# Tuning a minibinder for 2-hydroxyacyl-CoA dehydratase

Our target is a bacterial 2-hydroxyacyl-CoA dehydratase.

Target sequence: MNKKIGFTCAYTPVPLIEAAGFSPYRIFPDSKAPDHAGHLLHDNLCPHVKKVLDRALADDLPDLEGMVFINSCDAMRRLADAWQETRPDDKIILIDLPSGISRLSLDFLSKEYERLCKTLFKWNNKSFSFQKVTDKIDTWNRLSASVKKIEKTMSRDYFPGMASGLQHIINTAATDSTDKALSMAQNKIEPEGSDKKGLAPVFVFGNLLFDPMVFDLFEEWNVHVSGSDFCTTSRFITPVDTKAGDNIFRSLAVSYFDQTSCARTMDTAKPGSIAQRIATQAKKSNAKGVIGFTLKFCDPYLARVPMIRQALQKESIPFLMLEGDCTKGSMGQQQTRIEAFTEMLGV

Starting binder: SFEELFEKVEELFENEEFRNVFLQNFALFLKYKFGIKDDAWKIKEKLLKLYEEDKEKLFEFIREKLKKGNHEGFVEFMEELVKKYQQ

In silico complex, binder last:
């Protein structure tokens, strides 16, 4: 059983963690613990960051050999500081993202990923191995291809439990191993008696959606999730083009910058690019409607809602914007509005 | 020339967004070209503090480091950034 490396951000290259001989462990903000983080973090910090720290303070994590933080925003930097203060014996590495997309930015991100890789091998008392990195990237890319095939099937048709099953596969890659996730993705489970009755195909986007049971709730509420855009779903399993750069770390940098920045990193500098991506993905997924989720106080999607609505109106796609995290505990508040939306779509 | 380009950079430093983007990448440049063993954001914070205290001293420091380092990629970055913010 491999030792585990914790991380939170989709910009974290899981193949490097596995190449060094570790298992990945993505820490989702799924804490039921009391608000211990309130003593250490300012009240106006993102709730997801506080919940991740709450899990650490409540011993709600497996044994971790170390933590990888991506300095994608002030909240992540402050999380890293609080972690070091409360758990001073934990090994920590913080990866600074450069600002802007440029040749210089890619060069610096490449160097930060190289530093990460060497640190991970050192933490496991191993010498760097280019072959191990290449092998794990290959497995990751095969997983990416399998996930894309499943997403294409979902974009064409509804199969009960398929969206939840896909999220289990993605979560296995995030919290266990790419090899296991790949095996799960390659094993076909054909739904028996697949009936296409009464479910509206809907594209869903937002900050975080990680609980497979939320996809089951969508199905109960007559939503066929035909596609999605979250850093915990579609954007997490980003393929790595090993020929994109003149070395493997530059190829990683190019590939991660090409995955379309999350709303938090913003250095795409073109406010309409997120809106156009959502409209394009919704069309590709054959969605008859789009549901977006935003968080109060710290959600960069909120500023882009007007442009997203405009882009979807041009495609004649109805749009429902909801406030809330996509957790089982909070989704019940959305049921009536989601069901009314799907009824309006006329499925 | 470099000095003509850098004068435009100096003018644009009054723009907070330009300043933050510039100094983040300059902090990474210092880290990797001069071997400063610290997180880039901490280096950037020190640079921002110097800007607030004595911006001419900061600009002199930036000029000095760009002349001594292998700065070809940073000059390209500066050209692109200036073009973006002069629109």
């Amino acid at each position: 059983m491999n030792k585990k490396i914790g991380f939170t951000c989709a910009y974290t290259p899981v193949p490097l963690i596995e190449a060094a001989g570790f298992s990945p462990y993505r820490i989702f903000p799924d804490s039921k613990a009391p608000d211990h983080a309130g003593h250490l973090l300012h009240d106006n910090l993102c709730p997801h960051v506080k919940k991740v720290l709450d899990r650490a303070l409540a011993d709600d994590l497996p044994d971790l050999e170390g933590m990888v933080f991506i300095n994608s925003c002030d909240a992540m930097r402050r999380l890293a500081d609080a972690w070091q203060e409360t758990r001073p014996d934990d090994k920590i590495i913080l990866i600074d993202l450069p600002s802007g997309i440029s040749r210089l930015s890619l060069d610096f991100l490449s160097k930060e990923y190289e530093r990460l890789c060497k640190t991970l091998f050192k933490w496991n008392n191993k010498s760097f191995s280019f072959q191990k990195v290449t092998d794990k990237i290959d497995t990751w890319n095969r997983l990416s291809a399998s996930v894309k095939k499943i997403e294409k099937t979902m974009s064409r048709d509804y199969f009960p439990g398929m969206a939840s099953g896909l999220q289990h596969i993605i979560n296995t890659a995030a919290t266990d191993s790419t090899d296991k996730a790949l095996s799960m993705a390659q094993n076909k489970i054909e739904p028996e008696g697949s009936d296409k009755k009464g479910l509206a195909p809907v594209f869903v986007f937002g900050n975080l959606l990680f609980d497979p049971m939320v996809f089951d709730l969508f199905e109960e509420w007559n939503v066929h999730v035909s596609g999605s855009d979250f850093c915990t779903t579609s954007r997490f399993i980003t393929p790595v083009d090993t020929k994109a750069g003149d070395n493997i770390f530059r190829s990683l940098a190019v590939s991660y910058f090409d995955q379309t920045s999350c709303a938090r990193t913003m250095d795409t500098a073109k406010p309409g690019s997120i809106a156009q991506r959502i409209a394009t993905q919704a069309k590709k997924s054959n969605a008859k409607g789009v549901i977006g989720f935003t968080l109060k106080f710290c959600d960069p999607y909120l500023a882009r809602v007007p442009m997203i609505r405009q882009a979807l109106q041009k495609e004649s796609i109805p749009f429902l914007m909801l406030e809330g995290d996509c957790t089982k505990g909070s989704m019940g508040q959305q049921q009536t509005r989601i069901e009314a939306f799907t009824e309006m779509l006329g499925v | 020339s470099f000095e003509e380009l850098f004068e435009k950079v100096e003018e644009l430093f009054e723009n907070e967004e330009f300043r933050n983007v510039f100094l983040q990448n300059f902090a990474l440049f210092l880290k990797y070209k001069f071997g400063i063993k610290d997180d880039a954001w901490k280096i950037k914070e020190k640079l921002l503090k110097l800007y607030e205290e004595d911006k001419e001293k900061l600009f002199e420091f930036i000029r000095e480091k760009l002349k001594k380092g292998n700065h070809e990629g940073f000059v390209e970055f500066m050209e692109e950034l200036v073009k973006k913010y002069q629109q």

Every structure and binding effect here, however plausible, is computed rather than measured.

## Helix 3 and its neighbors

We begin with W41Y and K84V. The binder's Trp41 rests on target Arg77 and Leu94, while its Lys84 grazes target Ala269. The pair is predicted to boost binding, so this candidate becomes the parent. Tyr41 keeps target Arg77 and hydrogen-bonds to target Asp74, and Val84 settles against target Thr268 and Ala269. Either gain could be responsible.

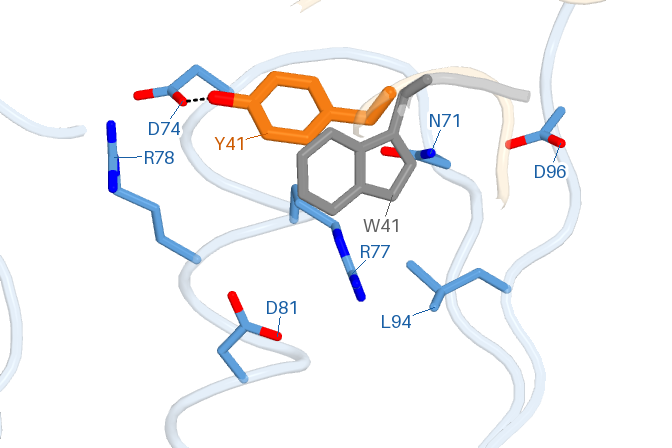
W41Y near target Asp74 and Arg77, with the old side chain gray, the new one orange and target residues blue. Each close-up shows one of several predicted models, with close polar atoms joined by dashes; a bond that most other predictions lack is treated as absent in the text.

Next come A40S, F74M and E76D. The binder's Ala40 makes a backbone hydrogen bond to target Asp96, Phe74 leans on target Leu104, and Glu76 brushes target Arg103. This candidate is inferior by the score. Ser40 adds a hydrogen bond to Asp96 and Met74 retains Leu104, but the shorter Asp76 has no lasting partner. Perhaps the new bond cannot offset losing an aromatic ring.

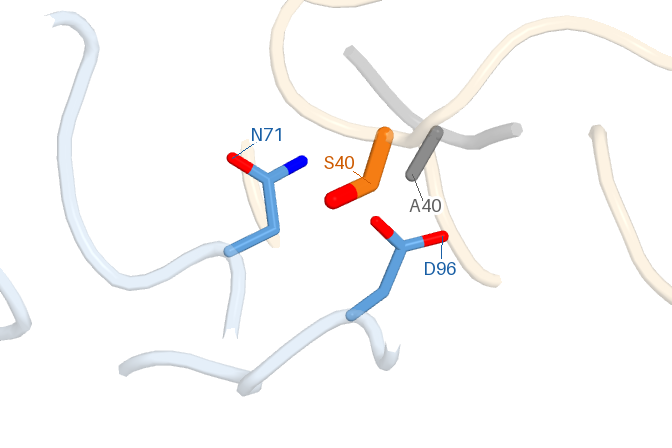
A40S beside target Asn71 and Asp96.

Now consider Q24H with Y41W. The binder's Gln24 hydrogen-bonds to the backbone of target Leu97 and lies against target Pro98 and Ser99; Tyr41 holds target Asp74. The combination is predicted to diminish binding sharply. No reliable complex emerges, though giving up both polar anchors may be the trouble in this parent.

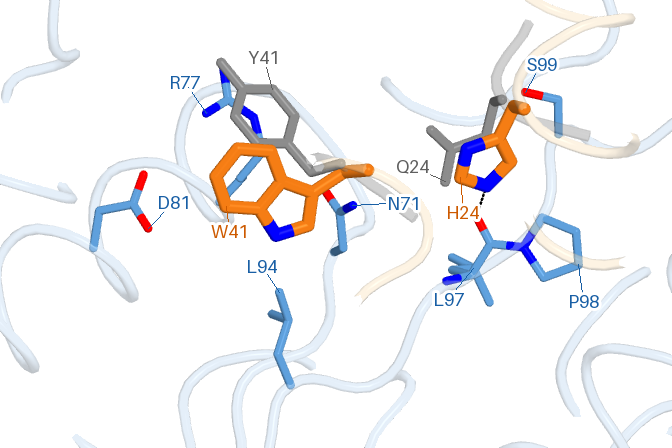
Y41W and Q24H near target Arg77, Leu97 and Ser99.

## Along helix 2

Let's pair Q24H with L28F, replacing that same glutamine and a leucine that covers target Asp96, Pro98 and Phe108. The result is computed to be highly unfavorable. The binder's placement is uncertain, so contacts cannot tell us why.

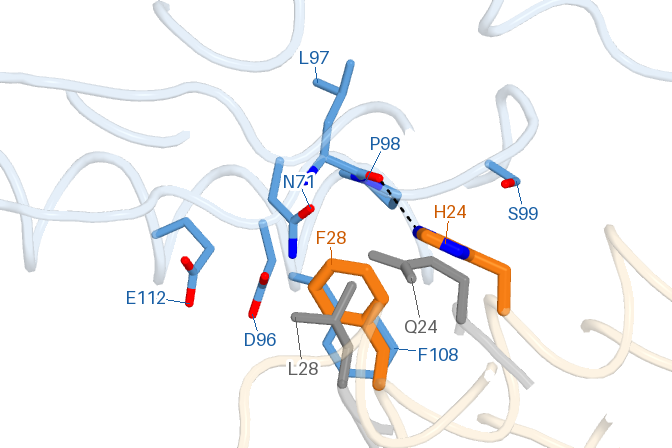
L28F and Q24H near target Asp96, Pro98 and Phe108.

Take V21A, Y32K and E76S. The binder's Val21 touches target Ser99, and Glu76 skims target Arg103. Its Tyr32 lies across target Phe108, Lys111 and Glu112, hydrogen-bonding to the glutamate. This set is predicted to be severely damaging. We get no trustworthy arrangement, but a plausible cost is trading a broad ring for a positive charge beside Lys111.

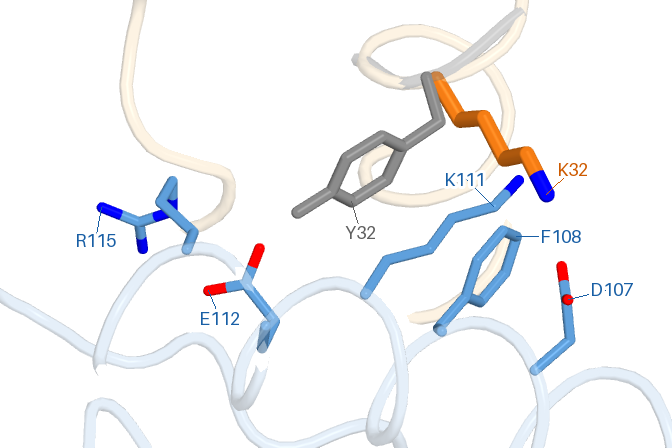
Y32K, laid onto the parent's pose, near target Phe108, Lys111 and Glu112.

What about L28F with Y41W? These replace the leucine over target Pro98 and the tyrosine bonded to target Asp74. By the score, the candidate is inferior. Phe28 reaches target Glu112, and Trp41 meets target Arg77 and Asp96, but the binder shifts. Its Val21 and Gln24 leave target Ser99, and the bond to target Leu97 breaks, suggesting that this parent accommodates the larger rings at a price.

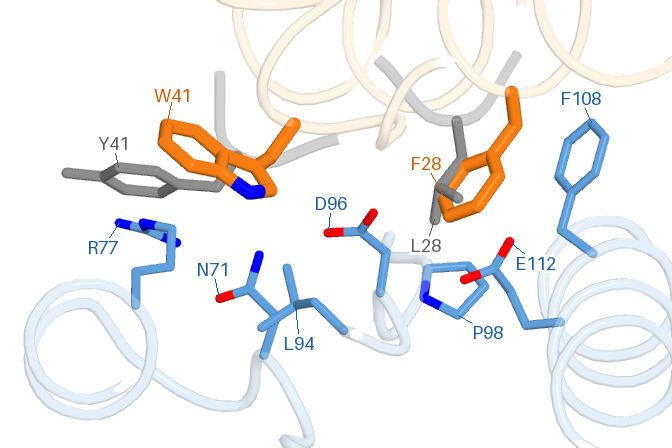
L28F and Y41W near target Arg77, Asp96 and Phe108.

K31A and Y41H change a lysine that forms salt bridges with target Asp96 and Glu112, and the tyrosine lying on target Asp74 and Arg77. Predicted binding is greatly diminished. The model cannot dock this candidate convincingly; lost charge pairing and a smaller ring are both suspects.

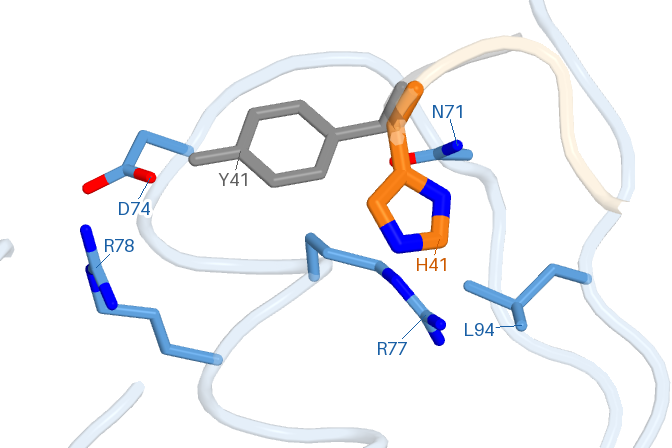
Y41H, laid onto the parent's pose, near target Asp74 and Arg77.

We turn to E17R and V21I. The binder's Glu17 just reaches target Thr268, and Val21 sits on target Ser99. These mutations are predicted to be tolerated, with little change, and we keep the parent. Ile21 extends to Thr268, while Arg17 approaches the like-charged target Arg304, so the effects may cancel.

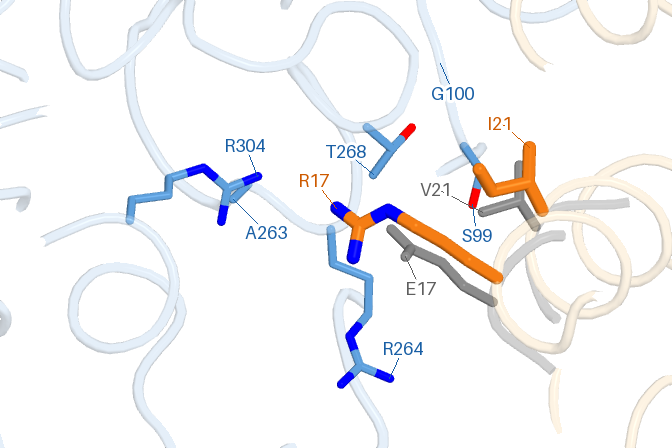
V21I and E17R near target Ser99, Thr268 and Arg304.

## Helix 5 and the central patch

Here we combine Q24H, D39S and V84E. The binder's Gln24 bonds to target Leu97, Asp39 forms a salt bridge with target Arg77, and Val84 rests on target Thr268 and Ala269. The candidate is far inferior by the score. With no dependable geometry, we can only suspect that too many supports go at once.

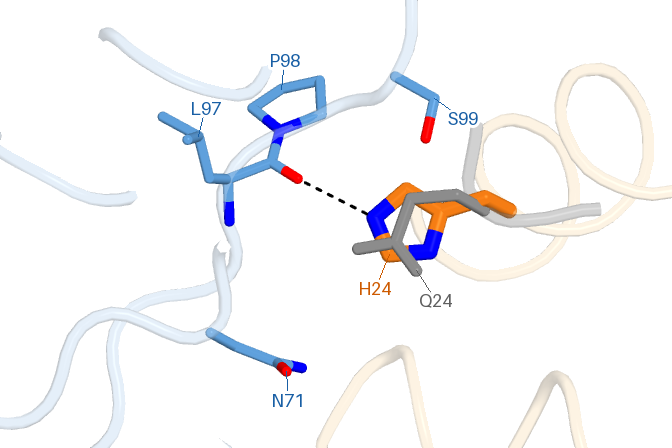
Q24H beside target Leu97, Pro98 and Ser99.

Another candidate carries L28Y, G73E and Y85L. The binder's Leu28 covers target Pro98 and Phe108, while Gly73 and Tyr85 only graze target Leu104 and Thr268, respectively. This is computed to be strongly unfavorable. The complex is unresolved, although a hydroxyl at position 28 might suit that largely nonpolar patch poorly.

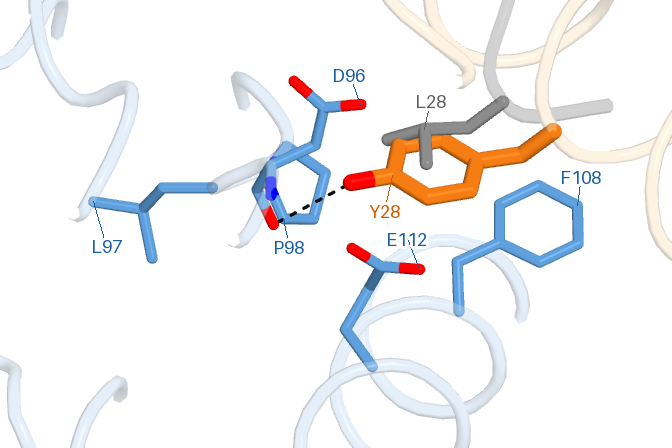
L28Y near target Pro98, Phe108 and Glu112.

F74Q and Y85E replace the phenylalanine on target Leu104 and the tyrosine at the fringe of target Thr268. They are predicted to be very damaging. Neither new residue holds a steady contact with the target. Polar side chains probably give up hydrophobic packing here, perhaps within the binder too.

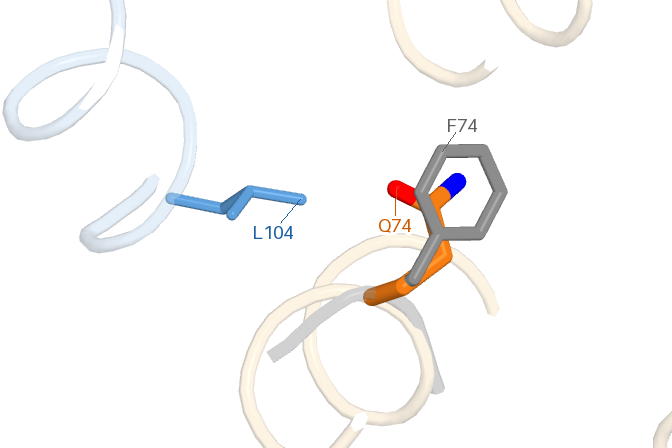
F74Q beside target Leu104.

Now try L28K, F74Q and Y85R, changing the residues that meet target Phe108, Leu104 and, lightly, Thr268. This trio is predicted to diminish binding steeply. No credible pose results, but burying a lysine against target Pro98 and Phe108 would likely be costly, as would losing the binder's Phe74.

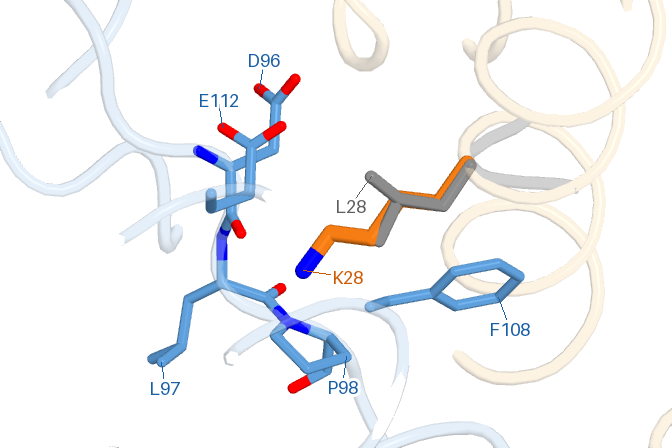
L28K, laid onto the parent's pose, near target Pro98 and Phe108.

Consider L28F, F29L and V84E. The binder's Leu28 covers target Asp96, Pro98 and Phe108, Phe29 hardly meets Phe108, and Val84 lies on target Thr268 and Ala269. Together the mutations are predicted to be advantageous, and we have a new parent. Phe28 adds target Leu97 and Glu112, and Leu29 now presses on Phe108. Glu84 retains little contact, and the binder's Gln24 loses its bond to Leu97. Shrinking position 29 may make room for the neighboring ring, though no candidate isolates that effect.

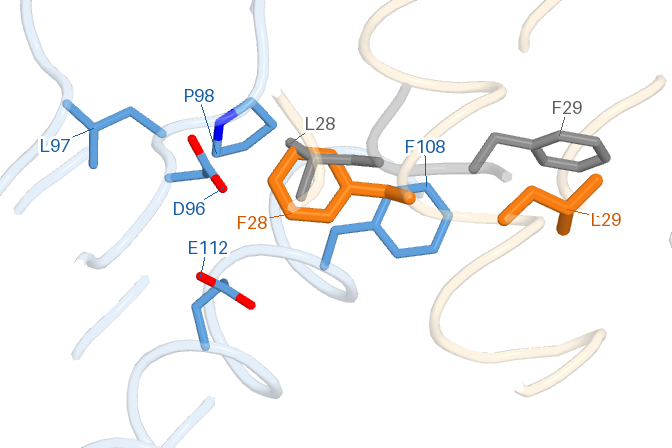
L28F and F29L near target Leu97, Pro98 and Phe108.

## Around the target's Asp96 and Ser99

We apply Q24H and Y41W to this parent. Here the binder's Gln24 merely rests on target Ser99, while Tyr41 contacts target Arg77, Leu94 and Asp96 and hydrogen-bonds to target Asp81. The candidate is superior by the score and becomes the parent. His24 hydrogen-bonds to Asp96 and Ser99 and lies against target Pro98. Trp41 keeps the tyrosine's packing, without the Asp81 bond, and the binder's Glu76 gains a salt bridge with target Arg103.

This very pair fared badly before, so background matters. Possibly, with the Leu97 bond already gone, histidine has less to lose.

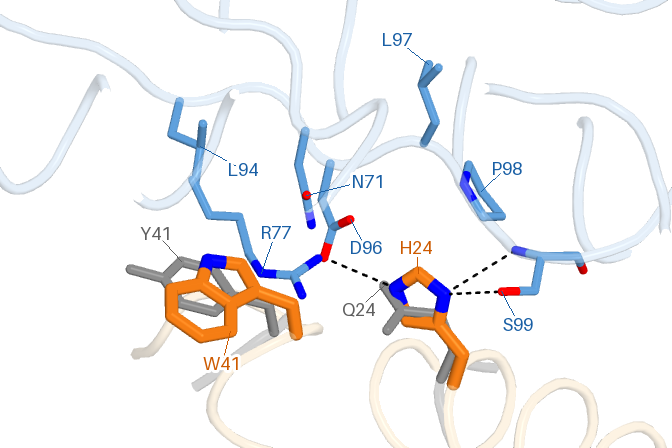
Y41W and Q24H near target Leu94, Asp96 and Ser99.

F28H and W41I replace the ring over target Pro98 and Phe108 and the ring over target Arg77 and Leu94. The pair is computed to be deeply unfavorable. Its docking is uncertain, but a polar ring at 28 and a small branched side chain at 41 probably cover these surfaces poorly.

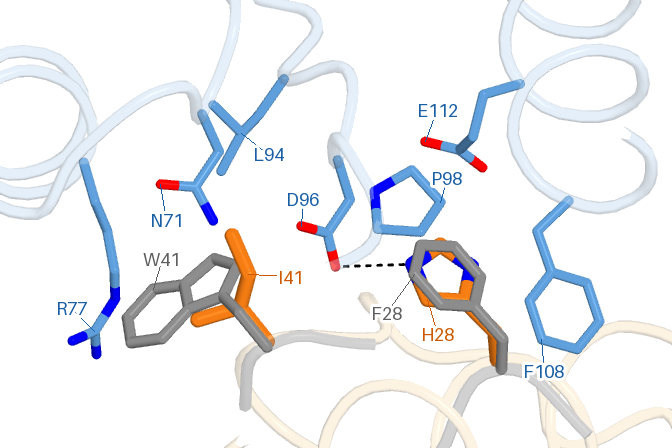
F28H and W41I near target Arg77, Leu94 and Phe108.

Then there are V21I, K67E and G73E. The binder's Val21 touches target Ser99, Lys67 has no stable target partner, and Gly73 skims target Leu104. The set is predicted to be neutral, and the parent stays. Ile21 keeps Ser99, Glu67 remains unengaged, and Glu73 nears the like-charged target Asp107, so there seems little to gain.

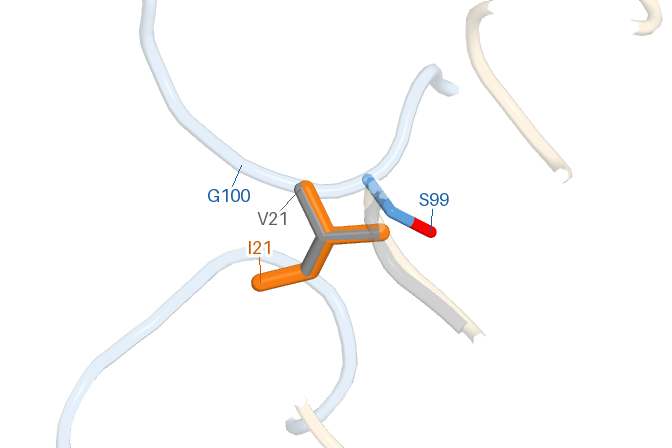
V21I beside target Ser99 and Gly100.

## The interface as a whole

The best design carries Q24H, L28F, F29L and K84E, with position 41 back at tryptophan. It is far superior to the start by the score, and its interface is confidently predicted.

Final binder: SFEELFEKVEELFENEEFRNVFLHNFAFLLKYKFGIKDDAWKIKEKLLKLYEEDKEKLFEFIREKLKKGNHEGFVEFMEELVKEYQQ

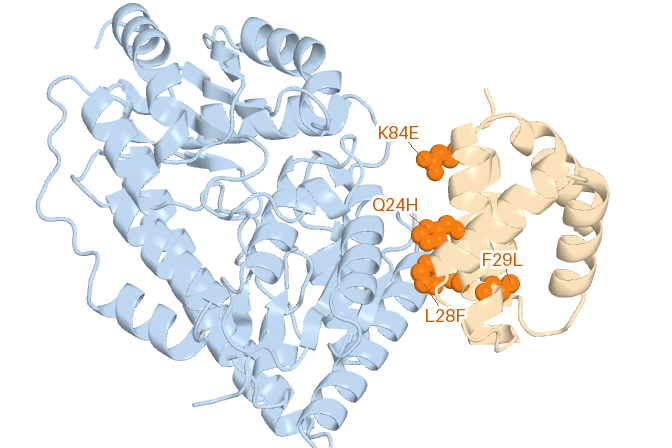
The final complex, with the target pale blue, the binder pale orange and side chains that differ from the start as orange spheres.

What does this target want? The predictions favor a binder with Phe28 over target Pro98 and Phe108, accompanied by Leu29. In that setting they favor His24, bonding to target Asp96 and Ser99, together with a large aromatic at 41 against target Arg77 and Leu94. They support keeping the binder's Lys31 and Tyr32 at target Glu112, its Phe74 and Phe77 on target Leu104, and its Glu76 opposite target Arg103. Binder position 21 accepts valine or isoleucine.

The predictions argue against polar or charged residues at binder positions 28 and 74, smaller side chains at 41, and lysine at 32, although each was tested only alongside other mutations. Above all, they favor judging neighbors together, since the same mutations can be predicted to damage one parent and improve another.